# Redesigning a nanobody against a Deinococcus PsbP-domain protein

The target is a PsbP C-terminal domain-containing protein from Deinococcus: MKTLHGWTVAAALTLASTALGATFTDKANGFSVTPPAGWNRGNVQGVAVIYGSPTKVDGFTPNVNVAVETLPGTISLTEYGRAGDVQFVKAIPGAKKVSSVRSTLGGYPAISQVYTGTVQGHALYFTQTFAVVGKRAYVLTGTTTPARASMLAPQMAAFVKSFRVLR

The starting nanobody is: QVQLQESGGGLVQPGGSLRLSCAASGRISSDNISSWFRQAPGKEREFVATATDRDDKIFYADSVQGRFTVSRDNAKNTVYLQMNSLKPEDTAVYYCAILTMKNPSVPRRYWGQGTQVTVSS

Computed backbone of the complex, before any changes:
Amino acid sequence: MKTLHGWTVAAALTLASTALGATFTDKANGFSVTPPAGWNRGNVQGVAVIYGSPTKVDGFTPNVNVAVETLPGTISLTEYGRAGDVQFVKAIPGAKKVSSVRSTLGGYPAISQVYTGTVQGHALYFTQTFAVVGKRAYVLTGTTTPARASMLAPQMAAFVKSFRVLR
Amino acid sequence: QVQLQESGGGLVQPGGSLRLSCAASGRISSDNISSWFRQAPGKEREFVATATDRDDKIFYADSVQGRFTVSRDNAKNTVYLQMNSLKPEDTAVYYCAILTMKNPSVPRRYWGQGTQVTVSS
């Protein structure tokens, strides 16, 4: 007679969630966003908000930020993206656009794209998601090294998902 | 805060010339990319020309190559677009845009308000 061994359920816990910090609201620029938990808010001219990782990578601080541009006239999302490609790729030595896909940001049509390039001696990985909302462009950027891109990806995805346009 | 102002637009006959200026107010870092875009009524905004500050490279859209010339006066924070042999299809609002990369994680782009160019007989 075979004895039944107990059913053993080995559950592999997948740590898929990214912890988030406190929500930031910018009424003047009409958005809110929630940073990765434990990231430090910085003060950098030219962005509405920036958060740096507590851990440096090869002397570089991984970061996420929100930039807001005031747009003259009417520009489509596609043409805004083309303008950015002309300028951004030419500004960064060795720049390469790795990917570009349609997405959403705060419920608006968006483009999500990845660049790599060398800036100030750092090989960097840039992930961006941007949308045109009325006379504004919202640009969310995550920056790290290519070797750390897989660590940034879920944090950037949560950052983008948290973004809301305020009424 | 940096503001850009275009000037030099106007009405001109086919075959004529205009010189556009884009003057920046405020501090702009030395590592910038200056671009001209244009938008005709009912059309999407399209690229015209780009000049890089670092290495003096200049790029033109095919439709303006050989007719338009970009130059800059860094002491005046001004970029110029010389437009020669103008055609009716060059009729548009012309915008300048400057991208600064002082902090590579924080590219900043500024747009001018635009200047109208009308090429009509």

Numbering runs sequentially along each chain, not by an antibody scheme. The binder's CDR1, CDR2 and framework lie against a target helix bearing Q87, K90 and A91, while CDR3 reaches target V44, E69 and F88. Every structure and binding outcome here is predicted rather than measured.

Each mutant is built on the incumbent, the best design so far, and its changes carry forward only if it wins.

## I33L, S35Y and L99F

Do I33L, S35Y and L99F give the target a stronger partner than the starting design? No, a far weaker one is predicted. All three original residues touch target Q87, two through hydrogen bonds, and the mutant has no reliable placement. Larger side chains may crowd that glutamine.

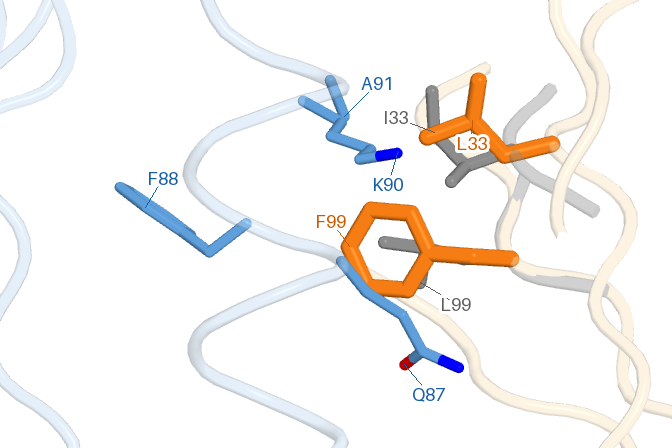
I33L and L99F near target Q87, F88 and K90, with old side chains gray, new ones orange and target residues blue. The close-ups each come from a single predicted structure, whose polar contacts are dashed; a bond that most other predictions lack is treated as absent in the text.

## I98E and V106L

Do I98E and V106L help, hurt or make no difference? They hurt predicted binding badly. Binder I98 only grazes target Q87, while V106 rests against target V44 and V47. No dependable complex emerges, so a misplaced charge and an oversized leucine both remain possible causes.

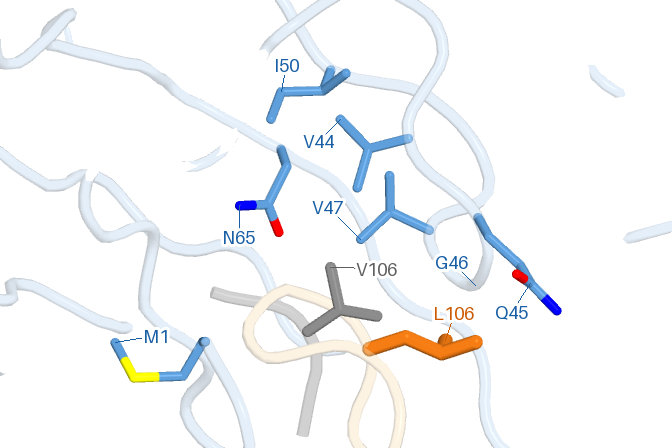
V106L beside target V44, V47 and I50.

## S105A and R109A

Do S105A and R109A strengthen binding? No, modelled binding gets much weaker. Binder S105 hydrogen-bonds to target N63 and N65, and R109 forms a salt bridge with target E69 and a hydrogen bond with target Y80. Alanine's methyl group can make neither kind of bond, which may explain why the mutant finds no clear position.

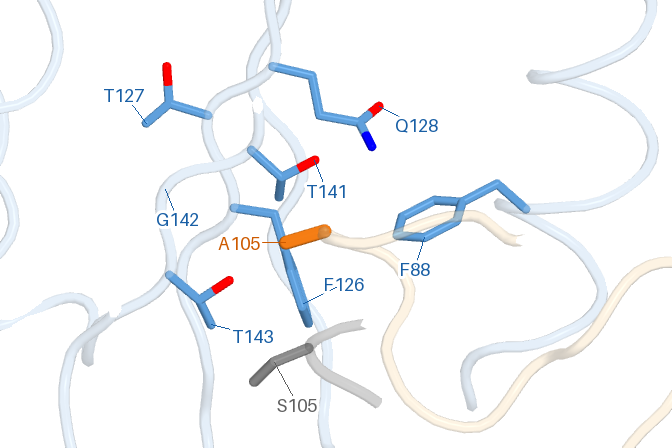
S105A near target F88, F126 and T141.

## S35Y, P104F and S105D

Would S35Y, P104F and S105D make a stronger partner? No, the prediction is a far weaker one. The originals meet target Q87, V119 and N63, respectively, but the mutant cannot be placed with confidence. Either new ring, or the added charge, could be responsible.

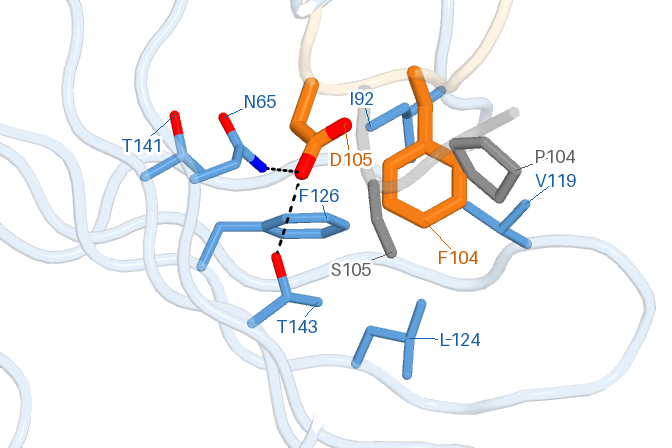
P104F and S105D among target N65, V119 and F126.

## S35R, S105D and V106G

How would you rate S35R, S105D and V106G? They hurt greatly in the model, leaving no trustworthy pose. Arginine may be too large beside target Q87, aspartate brings charge near target N63, and glycine removes the side chain that touches target V44 and V47.

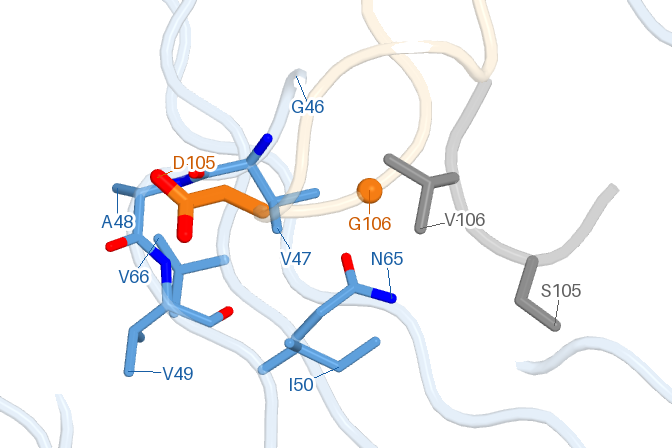
S105D and V106G near target V47, I50 and N65.

## T52R and K102L

Is binding stronger with T52R and K102L? Yes, it is predicted to be much stronger, and this mutant becomes the incumbent. Where T52 hardly reaches target K90, R52 hydrogen-bonds to its backbone. Position 102 trades a glancing contact with target Q120 for a seat against target V44 and G46, a nonpolar spot that plausibly suits leucine. Binder R54 also meets target P93, though hydrogen bonds to target T74 and N63 go. Neither change can take the credit alone.

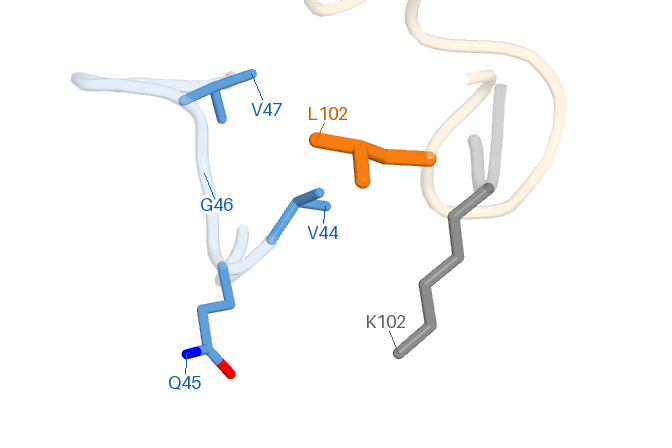
K102L beside target V44, Q45, G46 and V47.

## M101I and S105A

Do M101I and S105A give the target a stronger partner than the incumbent? Yes, a stronger one is predicted, and both changes stay. I101 gives up methionine's contacts with target I92 and F126. However, A105 keeps target F60, adds target V119 and makes a backbone hydrogen bond to target Q120. Alanine may suit these greasy neighbors, which casts suspicion on R109A in the earlier pairing.

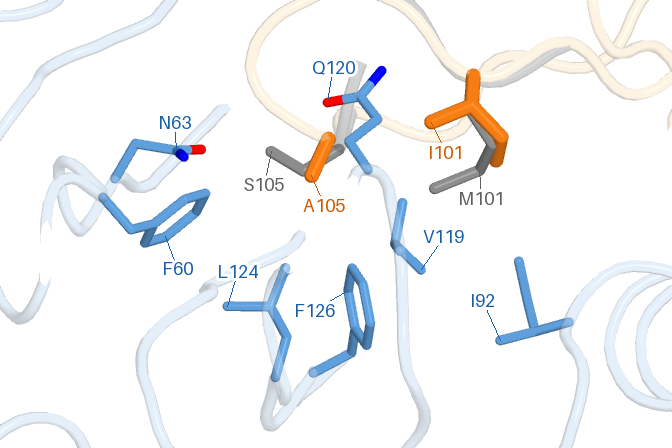
S105A and M101I among target F60, I92, V119 and Q120.

## T50A and R52P

Are T50A and R52P helpful, harmful or neutral? They are very harmful to computed binding. Both original residues engage target K90, and without them the pose is uncertain. Proline cannot reproduce arginine's hydrogen bond and may also distort CDR2.

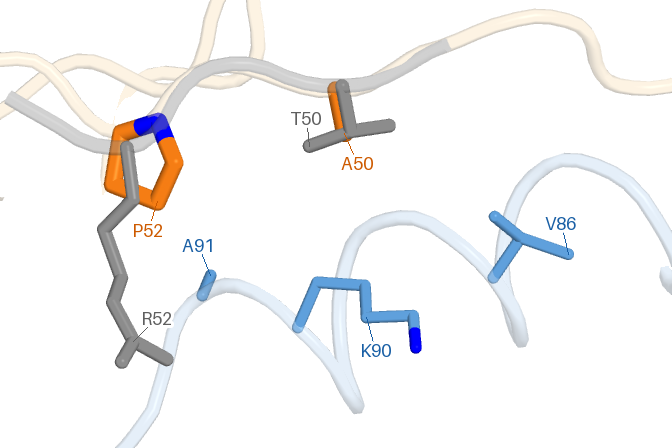
T50A and R52P near target V86, K90 and A91.

## R52N and L99N

Do R52N and L99N tighten binding? No, it is expected to weaken sharply, and no convincing complex forms. Asparagine may be too short to reach the backbone of target K90 from position 52, and too polar to replace L99 against target Q87 and F88.

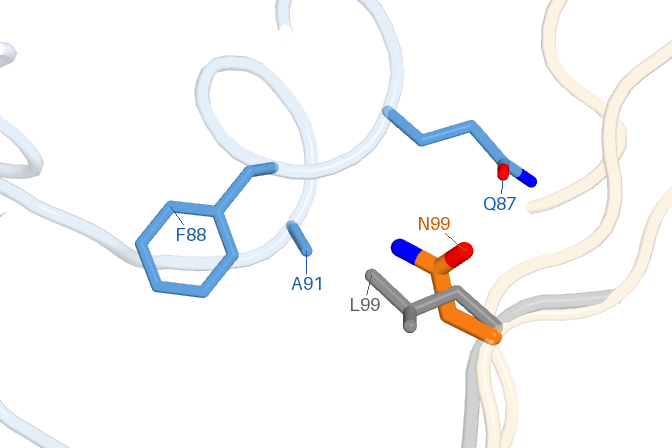
L99N beside target Q87, F88 and A91.

## N32Y, P104G and P107L

Does the target gain a stronger partner from N32Y, P104G and P107L? No, a roughly equivalent one is predicted, so the incumbent stays. Position 32 makes no lasting contact either way, and L107 touches target F88 and F126 as proline does. G104 gains a backbone hydrogen bond to target N63 while R52 loses its bond to target K90, so gains and losses may cancel.

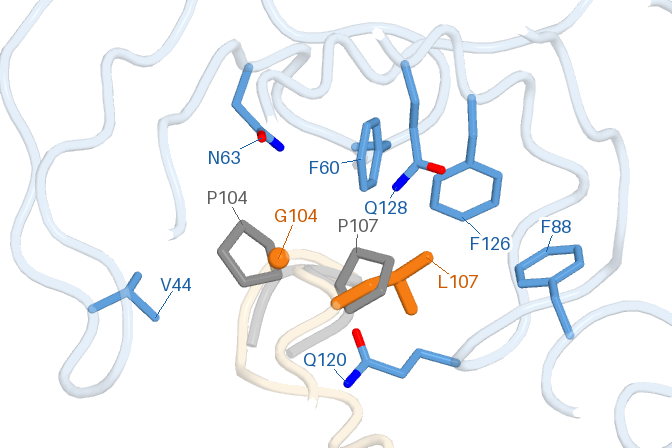
P107L and P104G near target N63, F88 and F126.

## I101A, L102N and A105V

Do I101A, L102N and A105V help or hurt? They hurt modelled binding severely, and the mutant has no settled placement. Asparagine puts a polar group where L102 meets target V44, and valine may overfill the space A105 occupies by target F60 and V119. I101 has only faint contacts to lose.

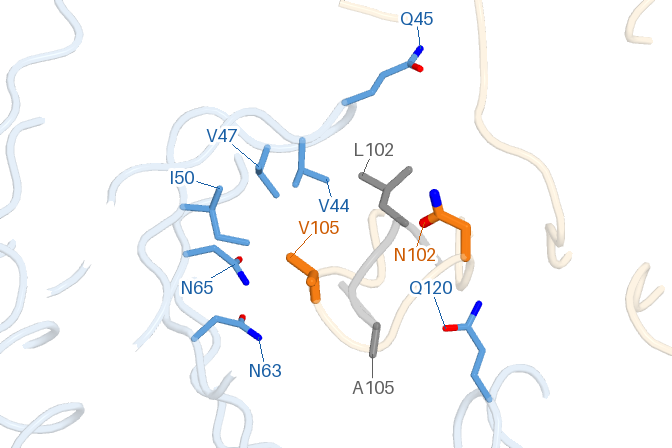
A105V and L102N near target V44, N63 and Q120.

## A97S and L102W

Do A97S and L102W strengthen binding? No, predicted binding gets much weaker. W102 still touches target V44, but the binder shifts, and positions 33, 35, 37 and 97 all lose interactions with target Q87. Either the bulky ring or the new hydroxyl might dislodge the binder from that glutamine.

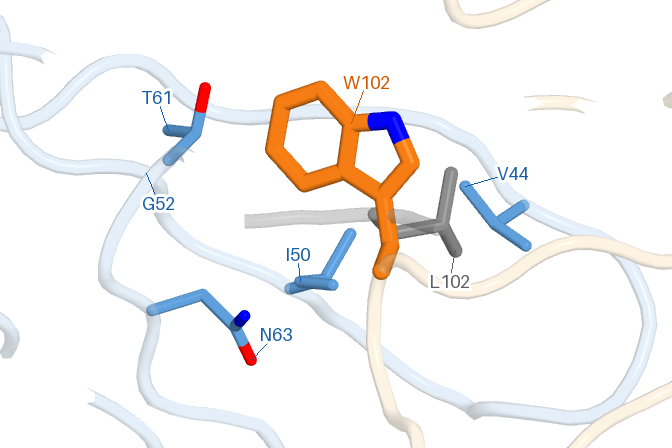
L102W near target V44, I50 and N63.

## T50S, I101V and Y110F

Could T50S, I101V and Y110F make a stronger partner? No, the model gives a weaker one. Lacking threonine's methyl group, S50 only brushes target K90, while positions 101 and 110 remain marginal. Binder R109 gains contacts, but A97 loses its backbone hydrogen bond to target Q87, so a looser hold on the helix may be the cause.

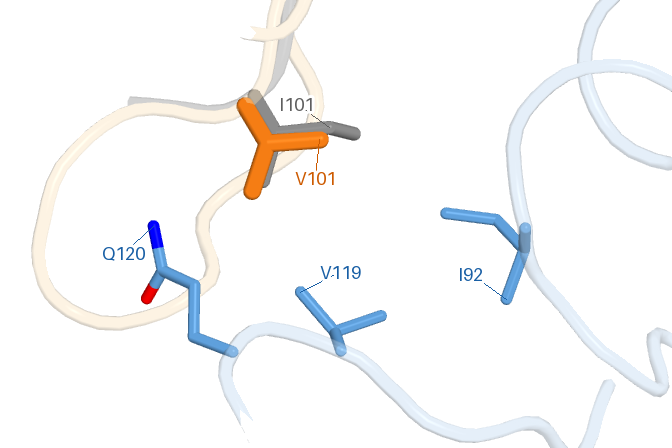
I101V beside target I92, V119 and Q120.

## D31I, I33V and I58T

How would you rate D31I, I33V and I58T? They help predicted binding, and all three join the incumbent. V33 still lies against target Q87, K90 and A91, though without I33's backbone hydrogen bond. Positions 31 and 58 make no stable contact before or after. In CDR3, I101 reaches target I92 and P104 bonds to target N63, while interactions with target F88 and Q120 are lost. These contacts do not clearly explain the gain.

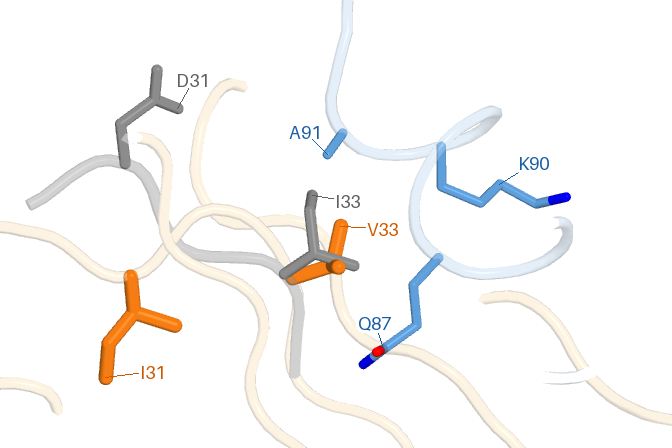
I33V and D31I with target Q87, K90 and A91.

## R52D and R109K

Is binding stronger with R52D and R109K? No, it is computed to be far weaker. D52 loses the bond to target K90, and K109 scarcely reaches target E69, giving up the salt bridge and the hydrogen bonds to target Y80 and Q87. The binder shifts, and W111 also loses its bond to target E69. Charge alone may not replace arginine's reach and multiple hydrogen-bond donors.

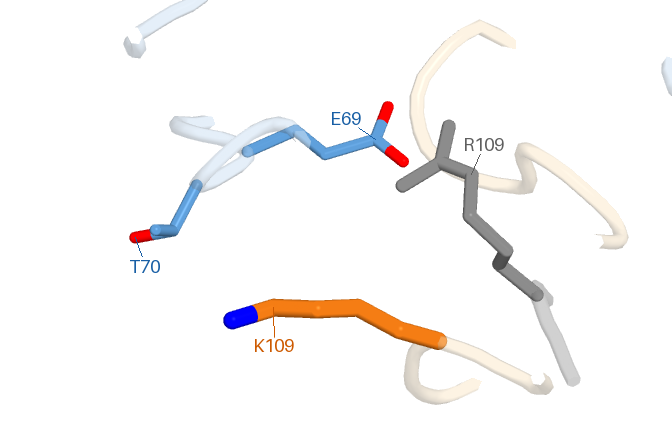
R109K beside target E69 and T70.

## L99F, L102I and N103L

Do L99F, L102I and N103L offer the target a stronger partner? No, one predicted to be about equal, so the incumbent holds. F99 adds contact with target F88 and A91, I102 adds target G46, and L103 settles against target Q120. More nonpolar contact does not guarantee a better prediction.

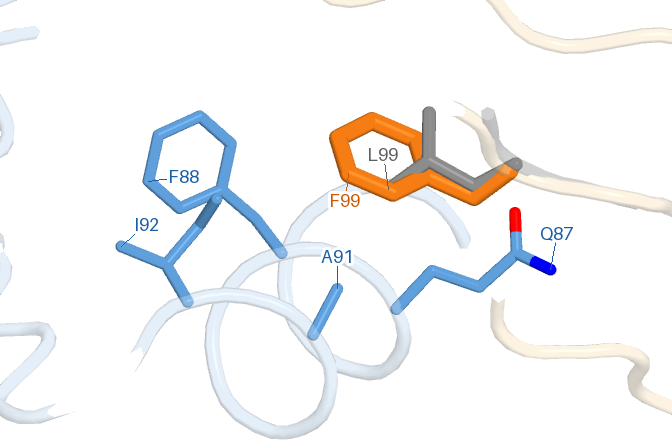
L99F beside target Q87, F88, A91 and I92.

## T50F and L99F

Are T50F and L99F helpful, harmful or neutral? They harm predicted binding. F50 keeps target K90 and F99 again adds target F88 and A91, but V33 and S35 lose close contact with target Q87. Since the previous mutant tolerates L99F, crowding from F50, alone or with F99, is a reasonable suspect.

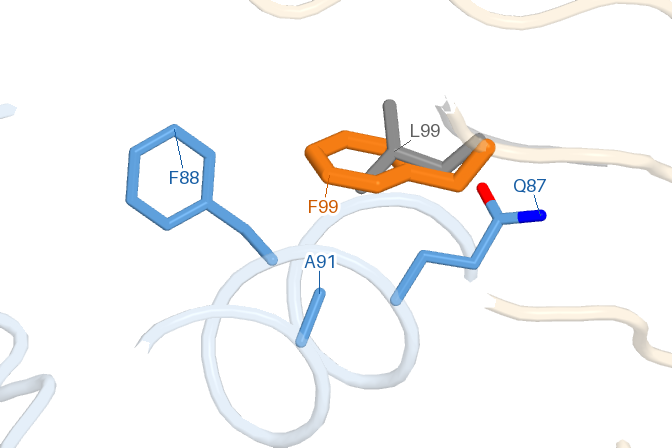
L99F near target Q87, F88 and A91.

## V33Y and L99Q

Do V33Y and L99Q strengthen binding? No, modelled binding falls steeply, with no credible pose. Both original residues flank target Q87 with aliphatic side chains. Tyrosine may be too big there, and glutamine too polar.

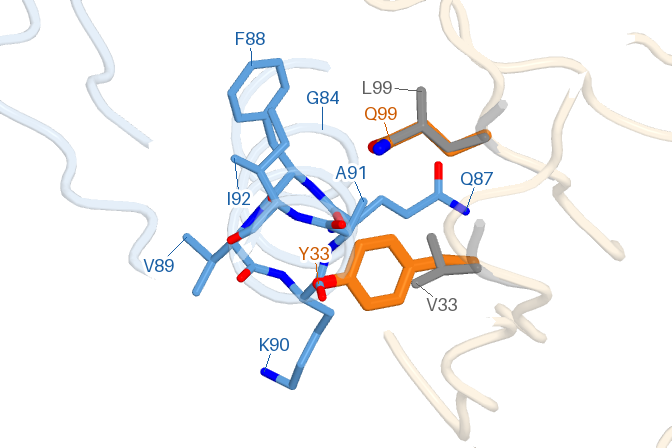
V33Y and L99Q near target Q87, K90 and A91.

## The resulting design

The best design carries D31I, I33V, T52R, I58T, M101I, K102L and S105A. Its interface is confidently modelled, and it is predicted to bind far better than the start.

Its sequence is: QVQLQESGGGLVQPGGSLRLSCAASGRISSINVSSWFRQAPGKEREFVATARDRDDKTFYADSVQGRFTVSRDNAKNTVYLQMNSLKPEDTAVYYCAILTILNPAVPRRYWGQGTQVTVSS

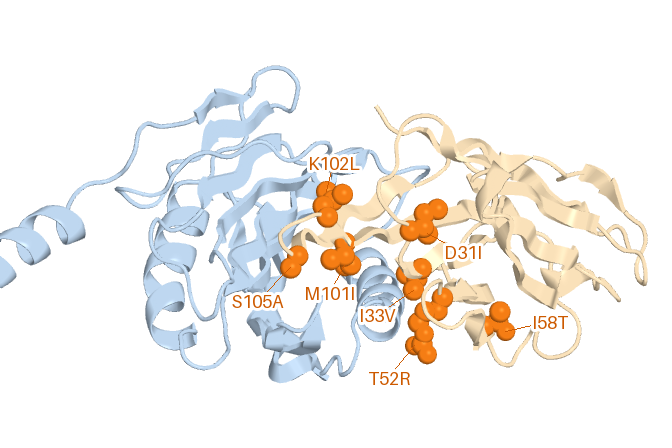
The whole complex, with the target pale blue, the binder pale orange and side chains that differ from the start as orange spheres.

## What this target wants

The predictions favor a close fit around target Q87, supplied by binder V33, S35, F37, L99 and the backbone of A97. That suggests a compact aliphatic residue at 33, a small hydrogen-bonding one at 35 and a hydrophobic one at 99.

They also favor arginines. Binder R52 and R54 bond to the backbone around target K90, with T50 alongside, and R109 pairs with target E69. The framework contributes too, with W111 bonding to target E69, and Q39 and R45 to the backbone of target T74 and P72.

In CDR3, the predictions prefer modest nonpolar side chains: leucine or perhaps isoleucine at 102 for target V44, alanine at 105 for target F60, V119 and F126, and proline or perhaps leucine at 107 for target F88.

They disfavor mutants with bulk at 33, 35 or 50, polar residues at 99, asparagine or tryptophan at 102, aspartate or valine at 105, or replacements for R52 and R109. Because every mutant combines changes, each of these preferences remains an inference.